Designing a nanobody against a Telluria cadherin-like protein

The target is a cadherin-like beta sandwich domain-containing protein from the Telluria group.

Target sequence: MTIVNTHYFNVPVRVFELTTPTYKAYYDYPVVNSTYPKSVIVYELTEAPAGVTFGSVEVTPAGAPFVSSIAAGGRLIILADTDSQSTTEKTYQVAITLTTPTGSVRIDPQIINSPIRR

Starting nanobody, numbered sequentially along the chain: QVQLVESGGGSVQAGGSLRLSCAASGNTRRLTAMGWFRQGPGKEREGVASIKIHSGRTYYTDSVKGRFTISQDNAKNTIYLQMNSLKPEDTAMYFCAGLFGGNYDRLNPILWDYWGRGTQVTVSS

A model of the two together, with the target as the first chain:
């Protein structure tokens, strides 16, 4: 069995309510360049109004080599890159929906660039 | 800290064209979108056009579709607004804006983080 060091990217997400039901969200890293095989991207909800959590996540285009989960009561999204030997440059979009007291709110996708790896 | 500087405004007869430019400087790597907004006499500021910097995807308000084109030069951190077939109702102060983060509403001025000082566009009949 070969142990491979997993590389972690932490993407803090901060959310503020401007006027109901309008929210402003910030990614500290709106683009992540994943140059490591077997990377994990962790989205952490570091500031948010009461009742706001991560609700869902979708990676596009379809068939993207990621496994996703929502953890810590909706304060974390964990996105594991399963492509360790890519020979092509690819760009993925991570579409996140928040759960709020007044309903679901979509925020613009975070970008993952997966350059050619050696 | 991001600074936005507009240029290219002026006066033109109806049916004419103008090209606006907006150069971004400072800590620009965190910008996810740039856009153009306008405020006419006695009106609220409204979104005109925006562009997602990384994908190049564009958005337009209905009243300018087919007449205005937003574009970018990523090497210069600059966006442009090509305004054709101008009408008197296009008269406004035009503002460049920059966006951090992942807001979904692409033309809502309340969501945008950085603003230029504006450049006046006047269209006479």
């Amino acid at each position: 069995m070969t142990i491979v060091n997993t590389h972690y990217f932490n993407v803090p997400v901060r959310v503020f309510e401007l006027t109901t039901p309008t929210y402003k969200a910030y990614y500290d890293y709106p683009v992540v360049n994943s140059t490591y095989p077997k990377s994990v991207i962790v989205y952490e909800l570091t500031e948010a109004p009461a009742g706001v959590t991560f609700g869902s996540v979708e990676v596009t285009p379809a068939g993207a080599p990621f496994v996703s989960s929502i953890a810590a009561g909706g304060r974390l999204i964990i996105l594991a890159d399963t492509d360790s030997q890519s020979t092509t440059e690819k760009t993925y979009q991570v579409a996140i929906t928040l759960t709020t007291p007044t309903g679901s709110v979509r925020i613009d996708p975070q970008i993952i660039n997966s350059p050619i790896r050696r | 800290q991001v600074q936005l500087v507009e240029s290219g405004g002026g006066s033109v007869q109806a049916g004419g064209s103008l090209r606006l430019s907006c150069a971004a400087s400072g800590n620009t790597r965190r910008l996810t979108a740039m856009g153009w907004f306008r405020q006419g006499p006695g009106k609220e500021r409204e979104g005109v056009a925006s562009i997602k910097i990384h994908s190049g995807r564009t958005y337009y308000t209905d009243s300018v579709k087919g007449r205005f084109t937003i574009s970018q030069d990523n090497a210069k951190n600059t966006i442009y607004l090509q305004m054709n077939s101008l009408k008197p109702e296009d008269t406004a102060m035009y503002f460049c804006a920059g966006l951090f983060g992942g807001n979904y509403d692409r033309l809502n001025p309340i969501l945008w983080d950085y603003w230029g000082r504006g450049t006046q566009v006047t269209v006479s009949s």

All structures and binding effects described here are computed predictions, not experimental measurements.

Is G102→D, in the nanobody's CDR3 loop, beneficial, detrimental or neutral? It is predicted to be beneficial, and becomes the running best. The starting design has no reliable placement on the target, but this variant does. D102 forms a backbone-to-backbone hydrogen bond with target A25, hydrogen bonds to target Y27 and the backbone of D108, and rests against Y27 and I107. A short polar side chain seems to supply an anchor that glycine cannot.

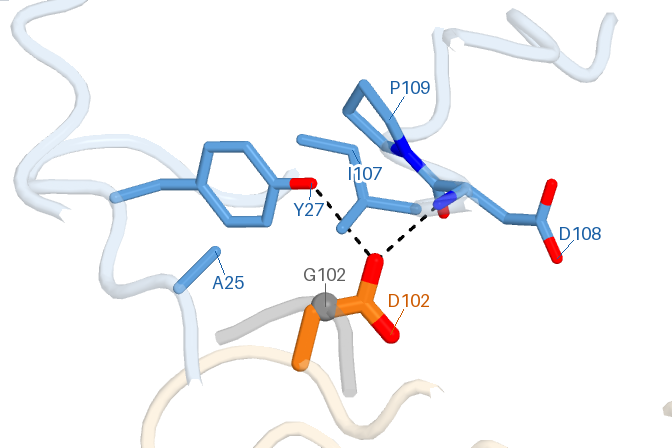
G102→D beside target A25, Y27, I107 and D108, with the old residue gray, the new one orange and the target's residues blue. Only one of the repeated predictions is pictured each time, with dashes for its possible hydrogen bonds; the description keeps to bonds found in a majority of the models.

Does binding go down after Y104→A in CDR3? Yes, predicted binding falls. The tyrosine lies against target V105 and R106, and with alanine the nanobody has no convincing position. A lone methyl group probably offers this strand too little.

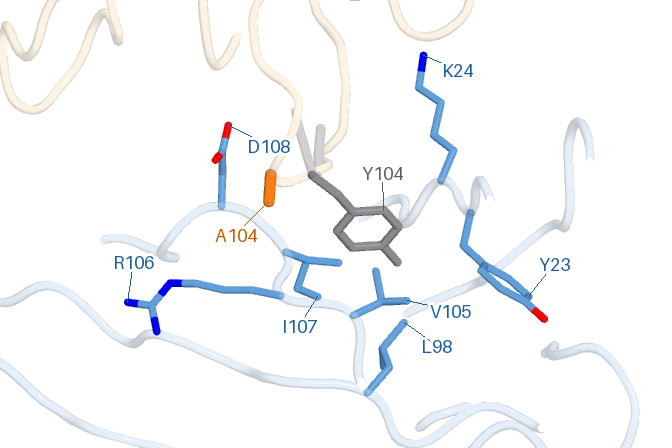
Y104→A near target V105, R106 and I107.

Should we expect F100→V + D102→G to keep, gain or lose binding? It is expected to lose binding. The pair removes both the ring that covers target Y26 and the aspartate beside target Y27, leaving no dependable pose. Returning to glycine is a plausible cause, given the first step, but valine's share is unknown.

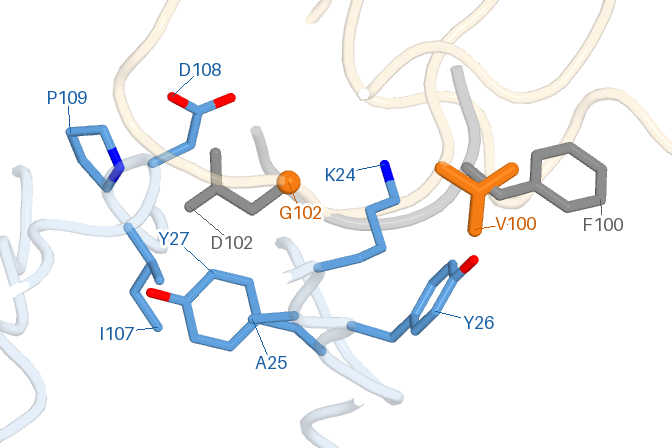
F100→V + D102→G near target A25, Y26 and Y27.

Does L99→P in CDR3 help, hurt or make no difference? It is predicted to hurt badly, with no clear binding arrangement. L99 only grazes target K24, so that contact hardly explains the loss. Proline restricts the backbone and may distort the loop that follows.

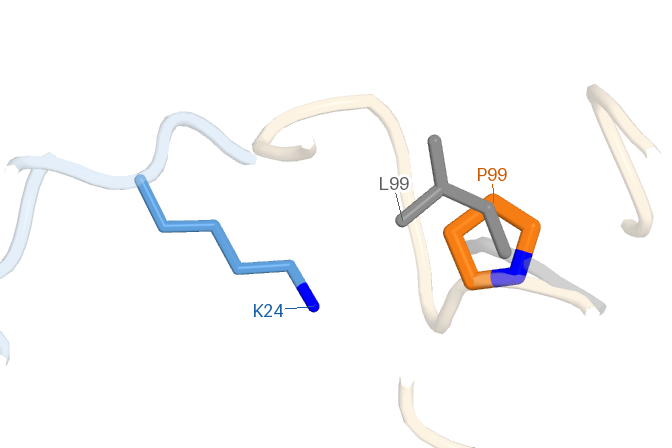
L99→P laid onto the earlier design's pose, beside target K24.

Does S55→T + L99→I weaken binding? No, predicted binding stays about level. In CDR2, S55 brushes target Q93 and Q110, whereas T55 sits against target I111. Binder I99 fits more closely against target K24, and binder I110 settles onto target L18. The closer packing brings no clear advantage, and neither mutation is kept.

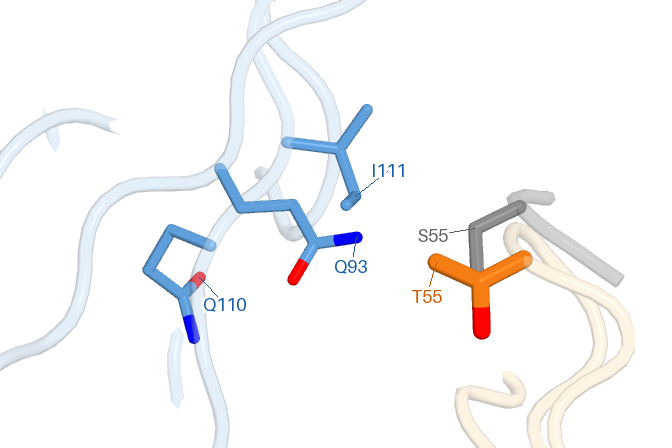
S55→T near target Q93, Q110 and I111.

Is L111→G in CDR3 likely to keep, gain or lose binding? A large loss is predicted. L111 leans on target T22 and makes a backbone hydrogen bond to target K24, while the glycine variant cannot be placed reliably. Glycine could still form such a bond in principle, so lost packing and added flexibility are the likelier problems.

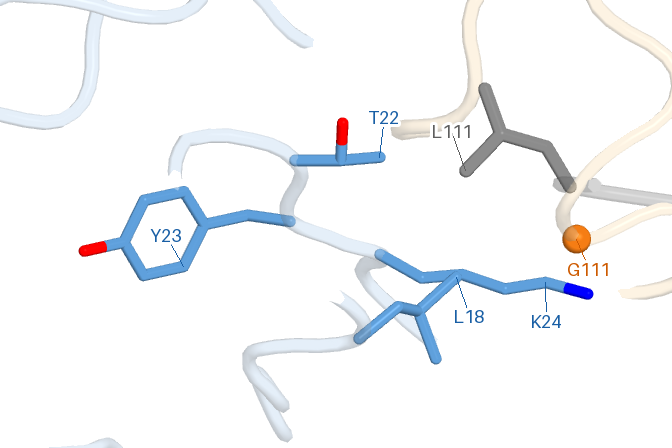
L111→G laid onto the earlier design's pose, near target L18, T22 and K24.

Would you call D102→E helpful, harmful or neutral? The prediction is very harmful. Glutamate keeps the charge and adds just one methylene group, yet no trustworthy pose remains. The hydrogen bonds to target A25, Y27 and D108 appear to depend on aspartate's precise fit.

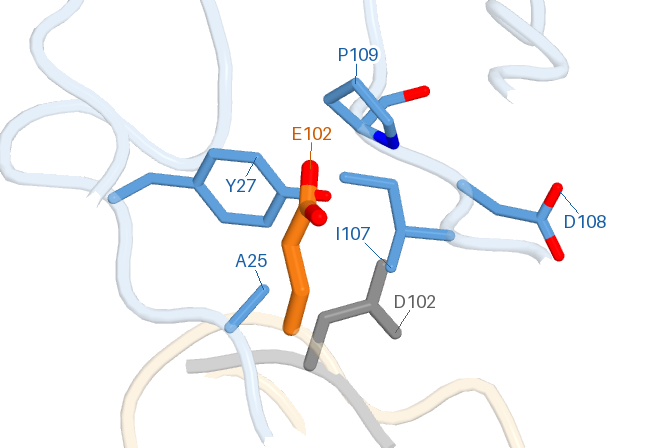
D102→E laid onto the earlier design's pose, near target A25, Y27 and D108.

Does binding drop with F100→Y? No, it is predicted to hold about steady. Either ring lies against target Y26, and tyrosine adds a hydrogen bond to target D28. That bond may only repay the cost of taking the hydroxyl out of water. The running best still carries G102→D alone.

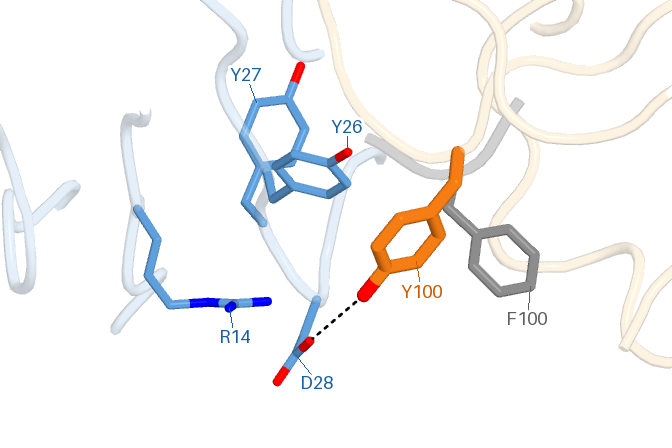
F100→Y near target Y26 and D28.

Will F100→G + D102→N + I110→V + L111→F keep, gain or lose binding? It is expected to lose a great deal, and has no settled placement. The mutations alter the packing against target Y26 and T22, the anchor at target Y27, and a faint contact with target L18 and T19. With so much of CDR3 changed, no single mutation can be blamed.

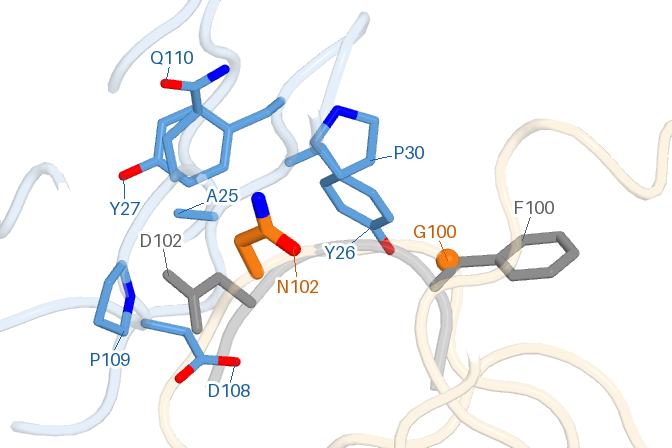
F100→G + D102→N near target A25, Y26, Y27 and D108.

Is H54→Y + F100→V + D102→G + Y104→T beneficial, detrimental or neutral? It is predicted to be strongly detrimental. In the running best, H54 in CDR2 meets target V31, F100 meets target Y26, and Y104 meets target V105 and R106. The variant has no credible pose. Losing D102 is a reasonable suspect, though the effects cannot be separated.

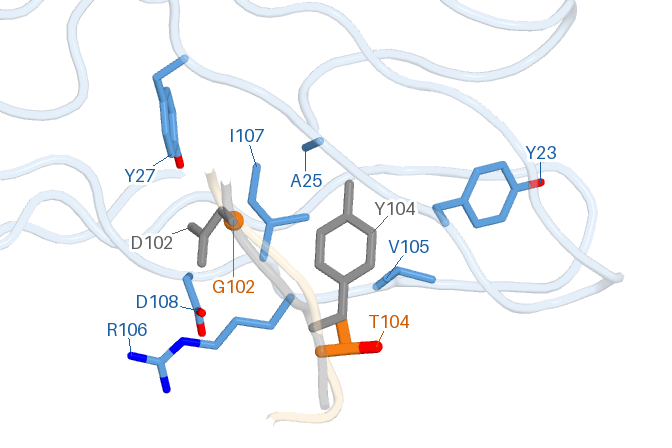
D102→G + Y104→T near target A25, Y27, V105 and R106.

Does binding go down after H54→N + L99→M + F100→A + Y104→T? No, predicted binding rises sharply, and all four mutations join the running best. N54 keeps the contact with target V31, and M99 presses against target K24, which leucine only grazed. A100 gives up the ring on target Y26 and makes a backbone hydrogen bond to K24.

Where tyrosine simply lay against the target, T104 pairs backbone to backbone with target R106, makes another hydrogen bond to that backbone, and nestles against R106, I107 and D108. Binder N103 also gains a hydrogen bond to the backbone of target Y23, and binder I110 settles on target T19. Smaller side chains may let CDR3 approach the target's strands more closely, but the credit belongs to the whole set. Y104→T was also in the previous step, so it does not guarantee a gain.

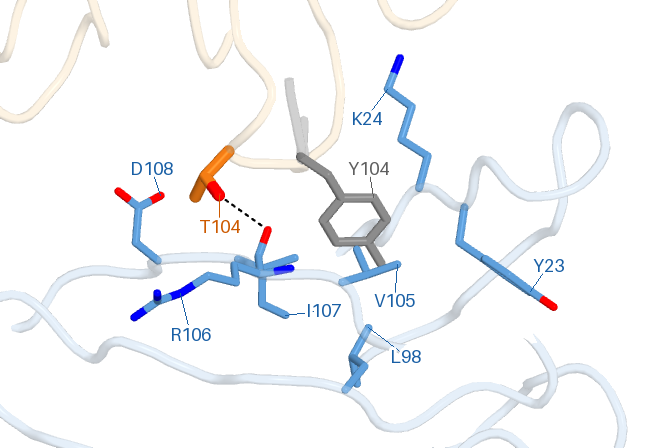
Y104→T near target V105, R106, I107 and D108.

Should D102→G + N103→V keep, gain or lose binding? A large loss is expected, with no reliable pose. Besides removing the aspartate anchor, the pair replaces the asparagine that bonds to the backbone of target Y23. Valine's side chain cannot hydrogen bond, so both mutations may contribute.

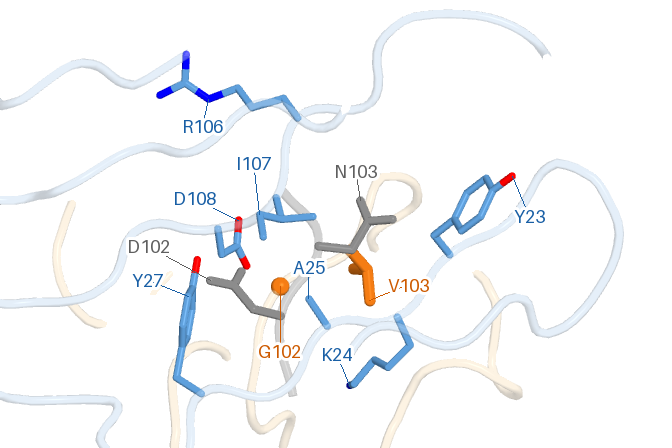
D102→G + N103→V near target Y23, A25, Y27 and D108.

Does K52→Y in CDR2 help, hurt or change nothing? It is predicted to hurt greatly. K52 lies against target D108, forms a salt bridge with it and hydrogen bonds to its backbone. With tyrosine the placement becomes uncertain, probably because a bulky neutral ring cannot replace a flexible positive partner for that acid.

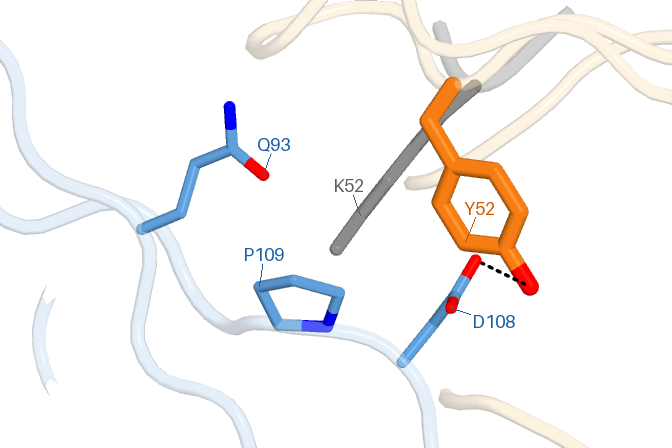
K52→Y near target Q93, D108 and P109.

Is binding weaker after D102→S? Yes, it is predicted to be much weaker, although the nanobody still finds a pose. Serine keeps the backbone pairing with target A25 and touches target D108, but loses the hydrogen bonds to Y27 and the D108 backbone. Elsewhere, binder K52 loses its bond to that backbone, and N54 and M99 lose their packing on target V31 and K24. Aspartate seems to organize the wider interface, which would outweigh having its negative charge close to D108.

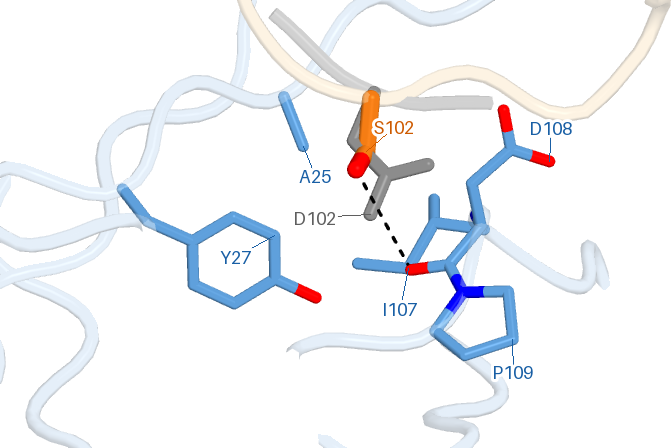
D102→S near target A25, Y27, I107 and D108.

Is T104→E + N108→L likely to keep, gain or lose binding? It is predicted to lose heavily, leaving no convincing arrangement. Binder N108 only skims target T22, whereas T104 is closely engaged with target R106. Glutamate may fit poorly there and repel target D108, though the leucine could also disturb CDR3.

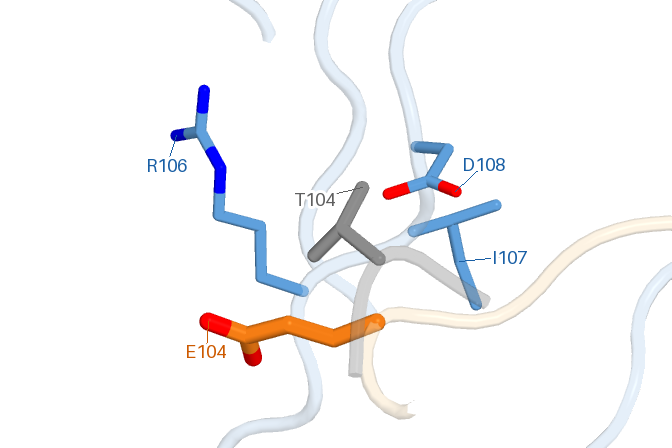
T104→E near target R106, I107 and D108.

Would T32→I + I110→V be helpful, harmful or neutral? The prediction is helpful, and both mutations enter the running best. In CDR1, I32 rests on target P30 as threonine did, perhaps offering the proline ring a better nonpolar partner. V110 trades packing on target T19 for a light touch on target L18. Binder K52 gains a hydrogen bond to target Q93, while M99 loses its packing on target K24. These mixed changes do not reveal which mutation matters.

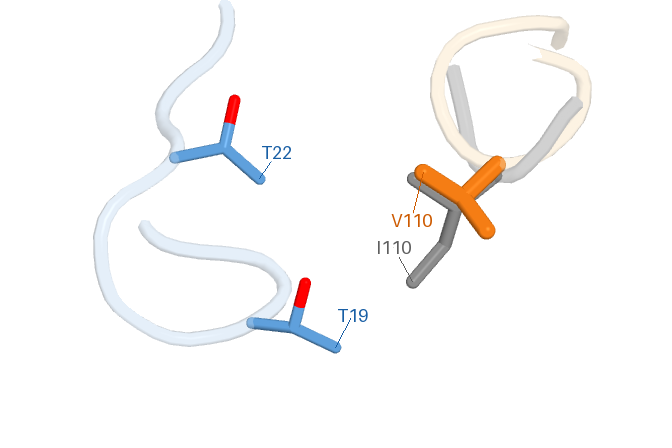
I110→V near target T19 and T22.

Does binding fall with S55→T on its own? No, predicted binding stays about the same, and the mutation is not kept. Serine and threonine both make only glancing contact with target Q93 and Q110, so the extra methyl group seems to have little to do.

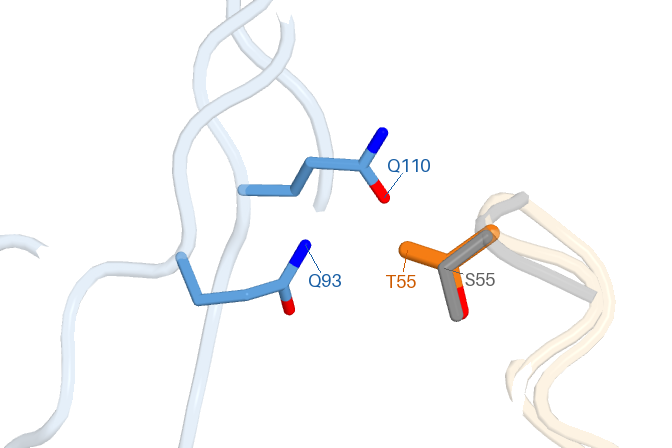
S55→T near target Q93 and Q110.

The best design overall carries T32→I + H54→N + L99→M + F100→A + G102→D + Y104→T + I110→V. It has a confidently modelled interface and is predicted to bind far better than the start.

Final sequence: QVQLVESGGGSVQAGGSLRLSCAASGNTRRLIAMGWFRQGPGKEREGVASIKINSGRTYYTDSVKGRFTISQDNAKNTIYLQMNSLKPEDTAMYFCAGMAGDNTDRLNPVLWDYWGRGTQVTVSS

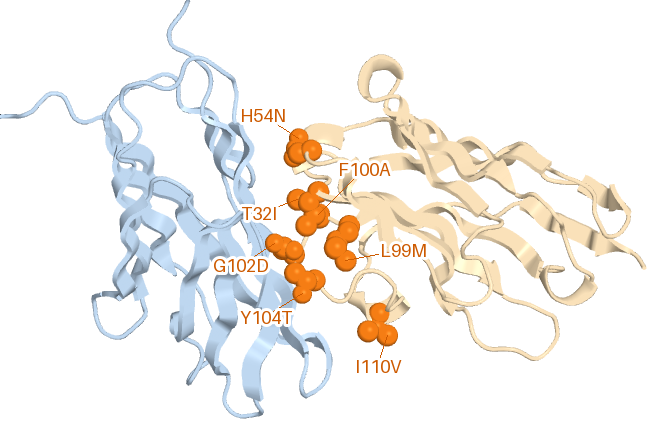
The final complex, with the target pale blue, the binder pale orange and the side chains that differ from the start as orange spheres.

Against this target, the predictions favor a CDR3 that hydrogen bonds to the backbone along target Y23 to A25 and R106 to D108. Its center is aspartate at binder position 102, where glycine, serine and glutamate all fare worse. Beside it, the small polar side chains of N103 and T104 suit the target's backbone. Position 100 needs no ring in this setting, since alanine reaches target Y26 in the final design.

Around that center, the predictions favor complementary charges and modest packing. Binder K52 and R106 form salt bridges with target D108, and binder D113 forms one with target K24 while hydrogen bonding to target Y26. Binder L111 rests on target T22 and K24, I32 on target P30, and N54 on target V31. Swapping serine for threonine at binder position 55 matters little. The mutations to avoid are proline at 99, alanine at 104, glycine at 111, tyrosine at 52 and the replacements tried for D102, with valine at 103 and glutamate at 104 suspect from combined mutations only.